An aspartate in a loop just ahead of a strand gives this binding site its character, and the nanobody we start from meets it with several polar and positively charged residues. The target is a GreA/GreB family elongation factor from Sediminibacterium, or perhaps one domain of it; proteins of this family help stalled RNA polymerase get moving again. Every structure and outcome here is computed, by comparing how a structure prediction model rates each interface; nothing is measured.

Target: MKPLTKQLILLQEDYQLLKNHTRLVADNESIESKSARKLAAELENDPLVLEKHAFPKDVIRIHSEVTLQDLITKKEISFTLVLPGEANVQLKKVSVYAPMGTAVIGYRQGDEFMWEMPSGERAYTILRVNNPD
Starting binder: QVQLVESGGGLVQAGGSLRLSCAASGFTFSRWQMRWYRQAPGKEREWVAAINRRGSLTYYADSVKGRFTISRDNAKNTVYLQMNSLKPEDTAVYYCNVDVEDDDGDITNYWGQGTQVTVSA

A model of the two together, with the target as the first chain:
């Protein structure tokens, strides 16, 4: 049984950008290509696309500052969700095509999700989302 | 030609309910998400609610959450706004709205003529 593709709430400018960009990335044979194909499927799964004025401040978009919390350990992880060309481990800038980036885009503050780690599944909550103006 | 026609507005006492309808024609209704906006006298038009193509995902402005429900019937090319627990602050002209993307990727935003909702104290 295949898991259902999640339905996203997306900023209009992000939707238009990602719709075109995921096709280009998905043609490669890389880890980013796998994430890009998953994101492309989510983009085709009838997302709710909102203009900037209507976009929720607590929904993760490109350039959101995101804090996740491990539900068991309570340890926090913070990063900025960015486009691949902006990715930078030292500045905690995570590409939307990295597995974590793909897992969180379109989710909102207070949401919980399961993420598969090499050590097994780990449960997270989205503790804080800070969106640029 | 794209056409959006709102109906169902009227005068109602605070605490009452109204159901607005927006009949759509001139485009493939089921391919596009739909939105409601409103504009009170002397104020800027504000977004109220949105619904995805098949109606499985909705979102609302904070001022109407829990009181308003957007829905759609793709067989009737109609989007609805059920408004409960109405307040005088909900008095406005209500508009439905759609962005339609053509084959070239150009987006055109269409508005209806609006329907007046008046909520008396």
């Amino acid at each position: 049984m295949k898991p259902l593709t999640k339905q996203l709430i997306l900023l209009q400018e992000d939707y238009q950008l990602l719709k075109n960009h995921t096709r280009l990335v998905a043609d490669n044979e890389s880890i980013e290509s796998k994430s890009a194909r998953k994101l492309a499927a989510e983009l085709e799964n009838d997302p709710l696309v909102l203009e900037k004025h209507a976009f929720p401040k607590d929904v993760i978009r490109i350039h959101s500052e995101v804090t996740l919390q491990d539900l068991i350990t309570k340890k926090e992880i913070s990063f900025t969700l960015v486009l691949p060309g902006e990715a930078n481990v030292q500045l905690k800038k995570v590409s939307v095509y990295a597995p974590m980036g793909t897992a969180v885009i379109g989710y909102r503050q207070g949401d919980e999700f399961m993420w598969e780690m090499p050590s097994g599944e780990r449960a997270y909550t989205i503790l804080r989302v800070n969106n640029p103006d | 030609q794209v056409q959006l026609v709102e109906s169902g507005g009227g005068l109602v006492q605070a605490g009452g309910s109204l159901r607005l309808s927006c009949a759509a024609s001139g485009f493939t209704f089921s391919r596009w998400q739909m939105r409601w906006y409103r504009q009170a006298p002397g104020k800027e038009r504000e977004w109220v609610a949105a619904i995805n193509r098949r109606g499985s995902l909705t979102y609302y402005a904070d001022s109407v959450k829990g009181r308003f429900t957007i829905s759609r019937d793709n067989a009737k090319n109609t989007v609805y706004l059920q408004m409960n627990s109405l307040k005088p602050e909900d008095t406005a002209v209500y508009y439905c709205n759609v962005d339609v993307e053509d084959d070239d990727g150009d987006i055109t935003n269409y508005w209806g003529q609006g329907t007046q909702v008046t909520v008396s104290a």

Residues are numbered straight along each chain as shown, not by an antibody scheme. The aspartate is Asp46 of the target. In the starting model, binder residues Asn52, Arg53 and Arg54, all in CDR2, gather on it. Just beyond it, target residues Leu48, Val49 and Leu50 form a greasier stretch, met by Gln33 of CDR1 and by Ala50, Leu57 and Tyr59 of CDR2. CDR3 meets the target's helix residues Gln16 and Lys19.

Each step tries one or more swaps on the reference, which is the best design so far. A swap written A50P turns the binder's Ala50 into proline. When a step improves on the reference, all its swaps carry forward.

Q: Give me a call on A50P with I51E: keep, cut, or indifferent? Both are in CDR2, where Ala50 packs against the target's Leu48 and Ile51 only grazes it.

A: Cut; binding is predicted to worsen, and the reference stands. The model finds no pose it trusts for this variant, so new contacts can't be read. One likely factor is I51E, which brings a negative charge close to a greasy leucine, but the two swaps can't be told apart.

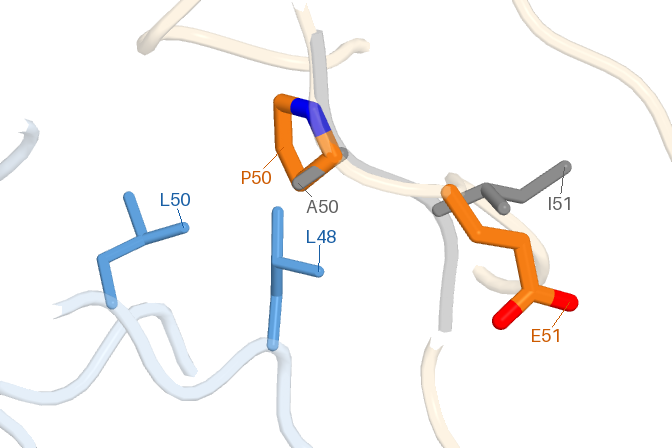
A50P and I51E near target residues Leu48 and Leu50, with the old side chains gray, the new ones orange and the target's blue, the variant being laid onto the earlier design's pose. Only one of the repeated predictions is pictured each time, with dashes for its possible hydrogen bonds; a bond that most other predictions lack is treated as absent in the text.

Q: I'd be very thankful if you could tell me whether the R53H, D99L variant loses or gains affinity relative to the reference. Arg53 in CDR2 packs on Asp46, pairs with its charge and makes a backbone hydrogen bond to it. Asp99 in CDR3 lies uncomfortably close to the target's Glu51, like charge near like.

A: It loses affinity, by prediction, and the reference stands. Again the pose is too uncertain to read. Histidine is mostly uncharged at neutral pH, so the pairing with Asp46 probably weakens, but whether that causes the loss is unclear. Removing the Asp99 clash of charges is not enough to rescue the pair.

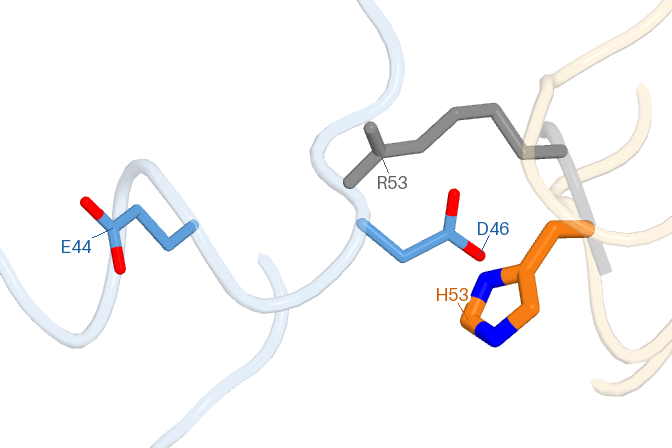
R53H beside target residues Glu44 and Asp46.

Q: If we swap in the S56T, Y59W variant, does the binder hold onto the target any differently? In CDR2, Ser56 hydrogen-bonds to the target's Gln7, and Tyr59 packs on Leu50 and Pro56.

A: Yes, it is predicted to lose hold, so the reference is unchanged. No dependable pose emerges. Both newcomers are bulkier than the residues they replace, so crowding is a fair guess, though not one the model shows directly.

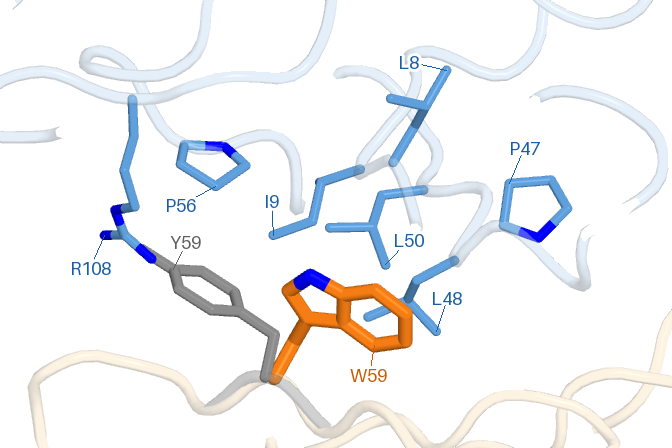
Y59W among target residues including Leu48, Leu50, Pro56 and Arg108, laid onto the earlier design's pose.

Q: Give me a call on I51Y, R53D and Y59V together: keep, cut, or indifferent? All three are in CDR2. Ile51 grazes Leu48, Arg53 holds Asp46 by charge, packing and a backbone hydrogen bond, and Tyr59 packs on Leu50 and Pro56.

A: Cut; the prediction is weaker binding, and the reference stays. The model can't place the variant reliably. R53D probably hurts, since it sets one aspartate against another at Asp46, but the step doesn't isolate it or clear the other two.

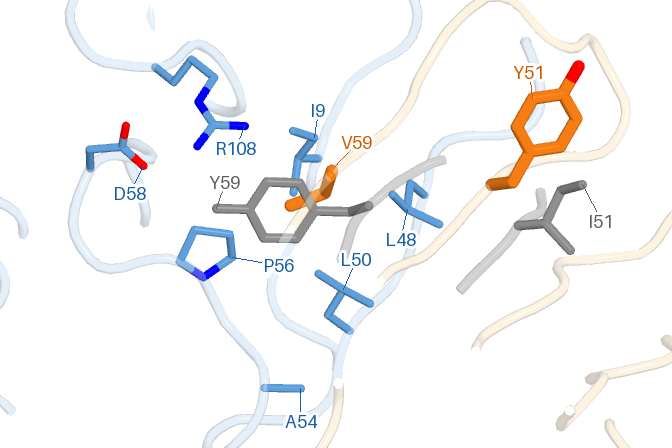
I51Y and Y59V near target residues including Leu48, Leu50, Pro56 and Arg108.

Q: I'd be very thankful if you could tell me whether the R53Y, Y59V, E101L variant loses or gains affinity relative to the reference. Arg53 and Tyr59 have the contacts just described, and Glu101 in CDR3 forms a salt bridge with the target's Lys19.

A: It loses affinity, according to the model, and nothing carries forward. The pose is not trustworthy. The trio removes two charged partners at once, one for Asp46 and one for Lys19, which may be too much for this particular design. No single swap can be blamed.

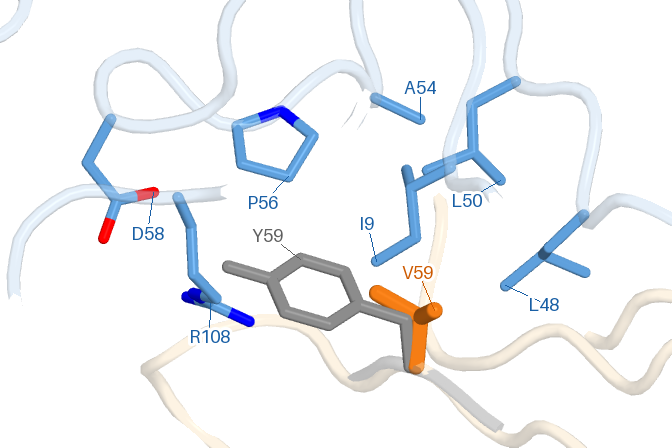
Y59V near target residues including Leu48, Leu50 and Pro56, laid onto the earlier design's pose.

Q: If we swap in the R54M, I107L variant, does the binder hold onto the target any differently? Arg54 in CDR2 hydrogen-bonds to the target's Asn45, and it packs on Asp46, pairs with its charge and makes a backbone hydrogen bond to it. Ile107 in CDR3 packs on Gln16.

A: Yes, it is predicted to hold on much better, and both swaps join the reference. Oddly, the visible contacts shrink: Met54 keeps only the backbone hydrogen bond to Asp46, and Leu107 merely brushes Gln12 and Gln16. So the contacts don't explain the gain. One possibility is that Arg53 already answers Asp46's charge, and a second arginine beside it mostly adds repulsion.

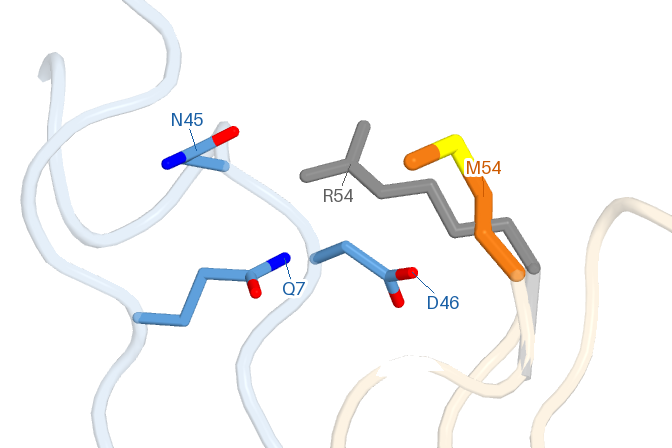
R54M beside target residues Gln7, Asn45 and Asp46.

Q: Give me a call on R53L with S56V: keep, cut, or indifferent? In the new reference, Arg53 keeps its hold on Asp46, and its side chain also hydrogen-bonds to the backbone of the target's Glu44. Ser56 still hydrogen-bonds to Gln7.

A: Cut; binding is predicted to worsen greatly, and the reference stands. The model no longer settles on a pose. Leucine and valine side chains can't hydrogen-bond, so polar partners on the target are probably left unsatisfied.

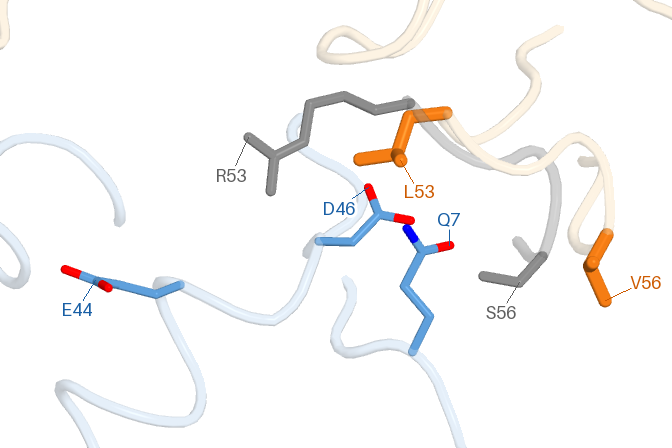
R53L and S56V near target residues Gln7, Glu44 and Asp46.

Q: I'd be very thankful if you could tell me whether the R53Y, L57T, T58Q variant loses or gains affinity relative to the reference. Arg53 holds Asp46 and Glu44 as before. Also in CDR2, Leu57 packs on Gln7 and Leu48, and Thr58 just grazes Leu48.

A: It loses affinity, and by a large predicted margin; the reference stands. The pose can't be relied on. L57T is a plausible culprit, because it trades a greasy side chain for a smaller, more polar one facing Leu48, but three swaps arrive together.

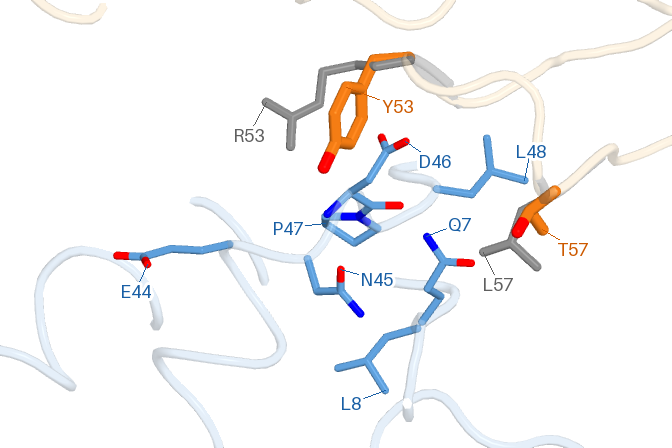
R53Y and L57T near target residues including Gln7, Glu44, Asp46 and Leu48, laid onto the earlier design's pose.

Q: If we swap in the Q33V, M54K variant, does the binder hold onto the target any differently? Gln33 in CDR1 packs on Val49, and its side chain hydrogen-bonds to that residue's backbone. Met54 makes its backbone hydrogen bond to Asp46.

A: Yes, it is predicted to lose hold badly, and the reference is unchanged. No firm pose is left to inspect. Valine can't replace glutamine's side-chain hydrogen bond, which probably matters, though M54K may share the blame.

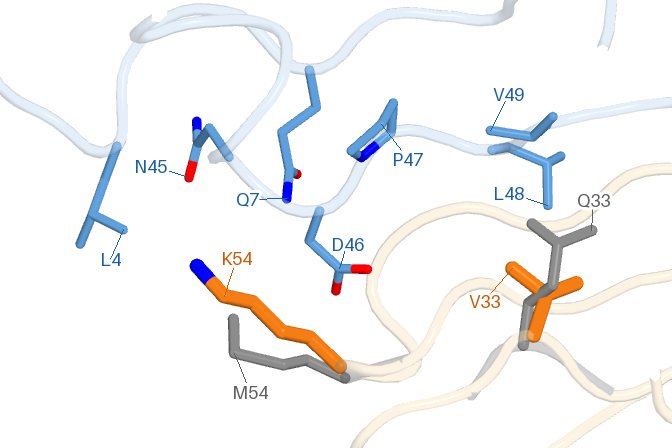
Q33V and M54K near target residues including Asn45, Asp46, Leu48 and Val49, laid onto the earlier design's pose.

Q: Give me a call on M54R with T108S: keep, cut, or indifferent? Met54 has its backbone hydrogen bond to Asp46, while Thr108 in CDR3 has no steady contact with the target.

A: Cut; binding is predicted to be far worse, and methionine stays in the reference. This time the pose is readable. Arg54 regains its hydrogen bond to Asn45 and its packing and salt bridge with Asp46, yet the design suffers. Ser108 touches nothing steadily, and Asn52 stops packing on Leu48. Repulsion between neighboring Arg53 and Arg54 would fit, but it is only an inference.

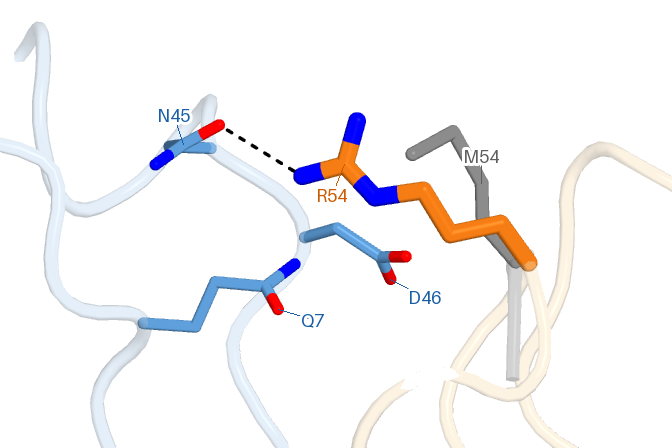
M54R beside target residues Gln7, Asn45 and Asp46.

Q: I'd be very thankful if you could tell me whether the F29S, Y59V, D106S variant loses or gains affinity relative to the reference. Tyr59 packs on Leu50 and Pro56. Phe29 in CDR1 and Asp106 in CDR3 have no steady target contact.

A: It gains affinity, in the model's estimate, and all three swaps carry forward. Val59 packs on Leu48 as well as Leu50 and Pro56, a natural match of greasy with greasy. Ser29 and Ser106 still touch nothing steadily, and Arg35 in CDR1 gives up its salt bridge with the target's Glu51. Y59V is the likeliest contributor, but the step doesn't prove it.

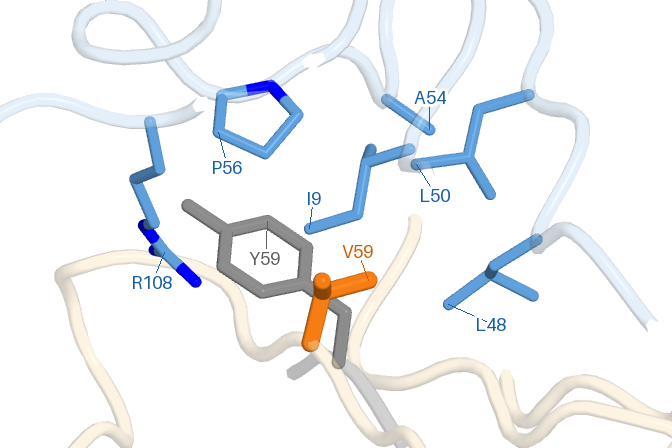
Y59V among target residues including Leu48, Leu50 and Pro56.

Q: If we swap in the Q33K, A50V, I51L variant, does the binder hold onto the target any differently? Gln33 now packs on Leu48 and Val49 and keeps its hydrogen bond to the Val49 backbone. Ala50 packs on Leu48, and Ile51 grazes it.

A: Yes, it is predicted to lose hold by a wide margin, and the reference stays. The pose is lost. Q33K probably contributes by setting a positive charge against greasy residues, though the other two swaps remain suspects.

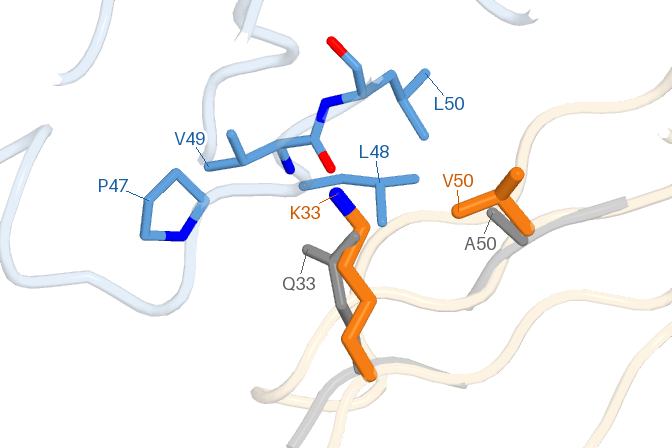
Q33K and A50V near target residues Pro47, Leu48, Val49 and Leu50, laid onto the earlier design's pose.

Q: Give me a call on M54R with V59Y: keep, cut, or indifferent? Met54 offers its backbone hydrogen bond to Asp46, and Val59 packs on Leu48, Leu50 and Pro56.

A: Cut; weaker binding is predicted, and the reference stands. Arg54 again recovers its contacts with Asn45 and Asp46, and Tyr37 in the framework gains a hydrogen bond to Glu51. Tyr59, however, packs only on Pro56. The bulkier, more polar tyrosine probably suits the two leucines less well, but the pair of swaps shares the result.

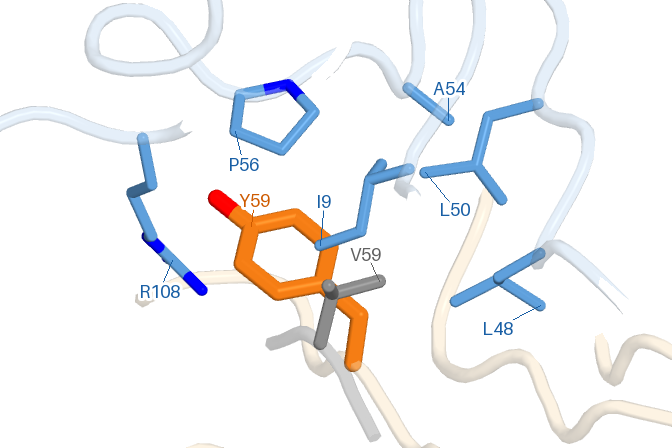
V59Y among target residues including Leu48, Leu50 and Pro56.

Q: I'd be very thankful if you could tell me whether the R53Y, E101L variant loses or gains affinity relative to the reference. Arg53 packs on Asp46, pairs with its charge and makes a backbone hydrogen bond to it. Glu101, once paired with Lys19, now has no steady contact.

A: It gains affinity, by prediction, and both swaps carry forward. Tyr53 keeps only the backbone hydrogen bond to Asp46. Leu101 packs on Pro47 and Val49, Leu107 also reaches Val49, and Lys65 in the framework no longer sits near the target's like-charged Arg108. New greasy packing probably outweighs the lost salt bridge. R53Y, Y59V and E101L, which failed together on the starting design, now all sit in the reference, so the surrounding sequence matters.

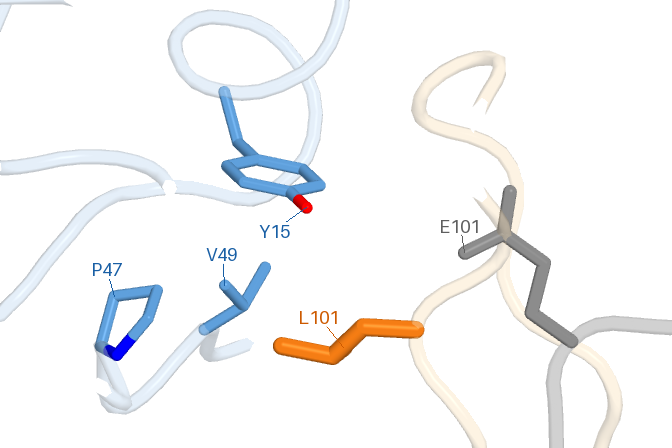
E101L near target residues Tyr15, Pro47 and Val49, with the old binder laid onto the new pose.

Q: If we swap in the D103V, T108N, N109S variant, does the binder hold onto the target any differently? All three are in CDR3. Asp103 makes backbone hydrogen bonds to the target's Lys19 and Arg23, while Thr108 and Asn109 have no steady contact.

A: Yes, it is predicted to lose hold, and the reference is unchanged. Val103 only skims Lys19, and Asn108 and Ser109 touch nothing steadily. Elsewhere, Arg31 in CDR1 loses its salt bridge with Glu44 along with its awkward closeness to Lys19, Leu101 comes off Pro47, and Lys65 nears Arg108 again. D103V also removes a negative charge near two positive target residues, a likely cost.

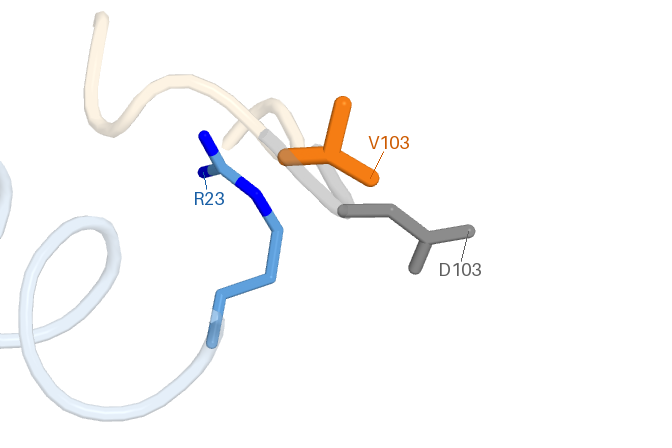
D103V beside the target's Arg23.

Q: Give me a call on Y53R, V59Y and L107T together: keep, cut, or indifferent? Tyr53 makes a backbone hydrogen bond to Asp46, Val59 packs on Leu48, Leu50 and Pro56, and Leu107 packs on Gln12, Tyr15 and Val49.

A: Cut; binding is predicted to be far worse, and the reference stands. Arg53 regains its salt bridge with Asp46. Tyr59 turns to Ile9, Pro56 and Arg108 and hydrogen-bonds to Asp58. Thr107 keeps only Gln12, by packing and a hydrogen bond. Arg31 loses both Glu44 and its closeness to Lys19, and Gln33 stops packing on Leu48. The new polar contacts probably don't repay the lost greasy ones, but no single swap is isolated.

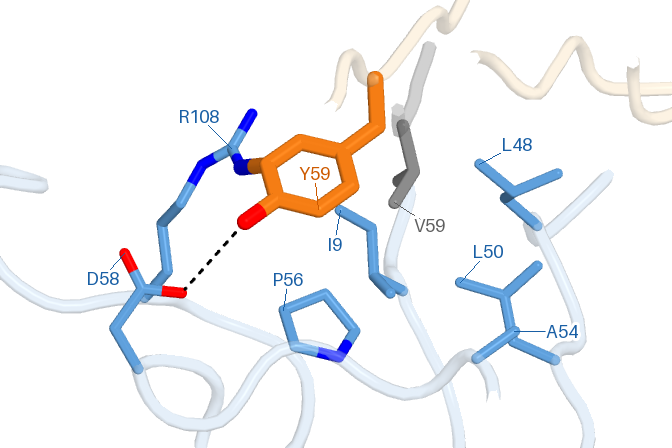
V59Y among target residues including Ile9, Pro56, Asp58 and Arg108.

The best design overall is therefore the one reached with R53Y and E101L. It also carries R54M, I107L, F29S, Y59V and D106S, and it is predicted to bind far better than the starting binder.

Best design: QVQLVESGGGLVQAGGSLRLSCAASGFTSSRWQMRWYRQAPGKEREWVAAINYMGSLTVYADSVKGRFTISRDNAKNTVYLQMNSLKPEDTAVYYCNVDVLDDDGSLTNYWGQGTQVTVSA

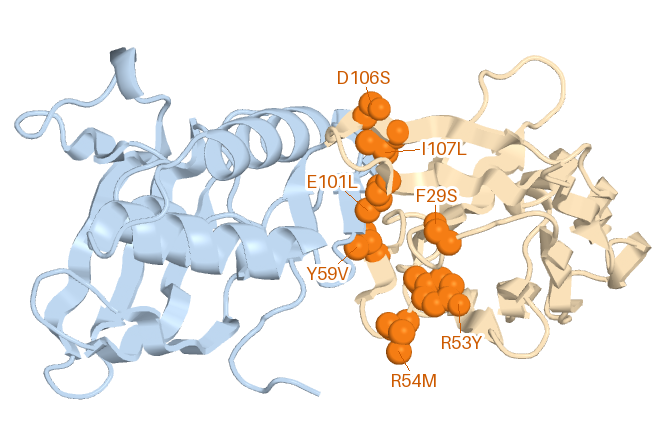
The whole complex, target pale blue and binder pale orange, with the side chains that differ from the start shown as orange spheres.

So what does this target want? At Asp46, the predictions favor polar contact without piling on charge. Asn52, never swapped here, hydrogen-bonds to it throughout, and residues 53 and 54 need only their backbones to reach it in the best design. Methionine is favored at 54: arginine loses both times it returns, and lysine loses too, always with other swaps alongside. Position 53 depends on its surroundings, since tyrosine fails twice before it succeeds. Aspartate there looks unwise so close to Asp46.

Along Leu48, Val49 and Leu50, the predictions favor greasy side chains of the right size: alanine at 50, leucine at 57, valine at 59 and leucine at 101. Gln33 is the useful polar exception, reaching the Val49 backbone; neither valine nor lysine replaces it successfully, though neither is tried alone. Ser56 is worth keeping for Gln7, as both bulkier substitutes lose in company.

Toward the helices, the predictions favor leucine at 107, against Gln12 and Tyr15, and aspartate at 103, near Lys19 and Arg23. What to avoid is charge set against the greasy strand, bulk at 59, and the assumption that an extra salt bridge always helps. Since most swaps travel in groups, each of these lessons is a good first guess to test one swap at a time.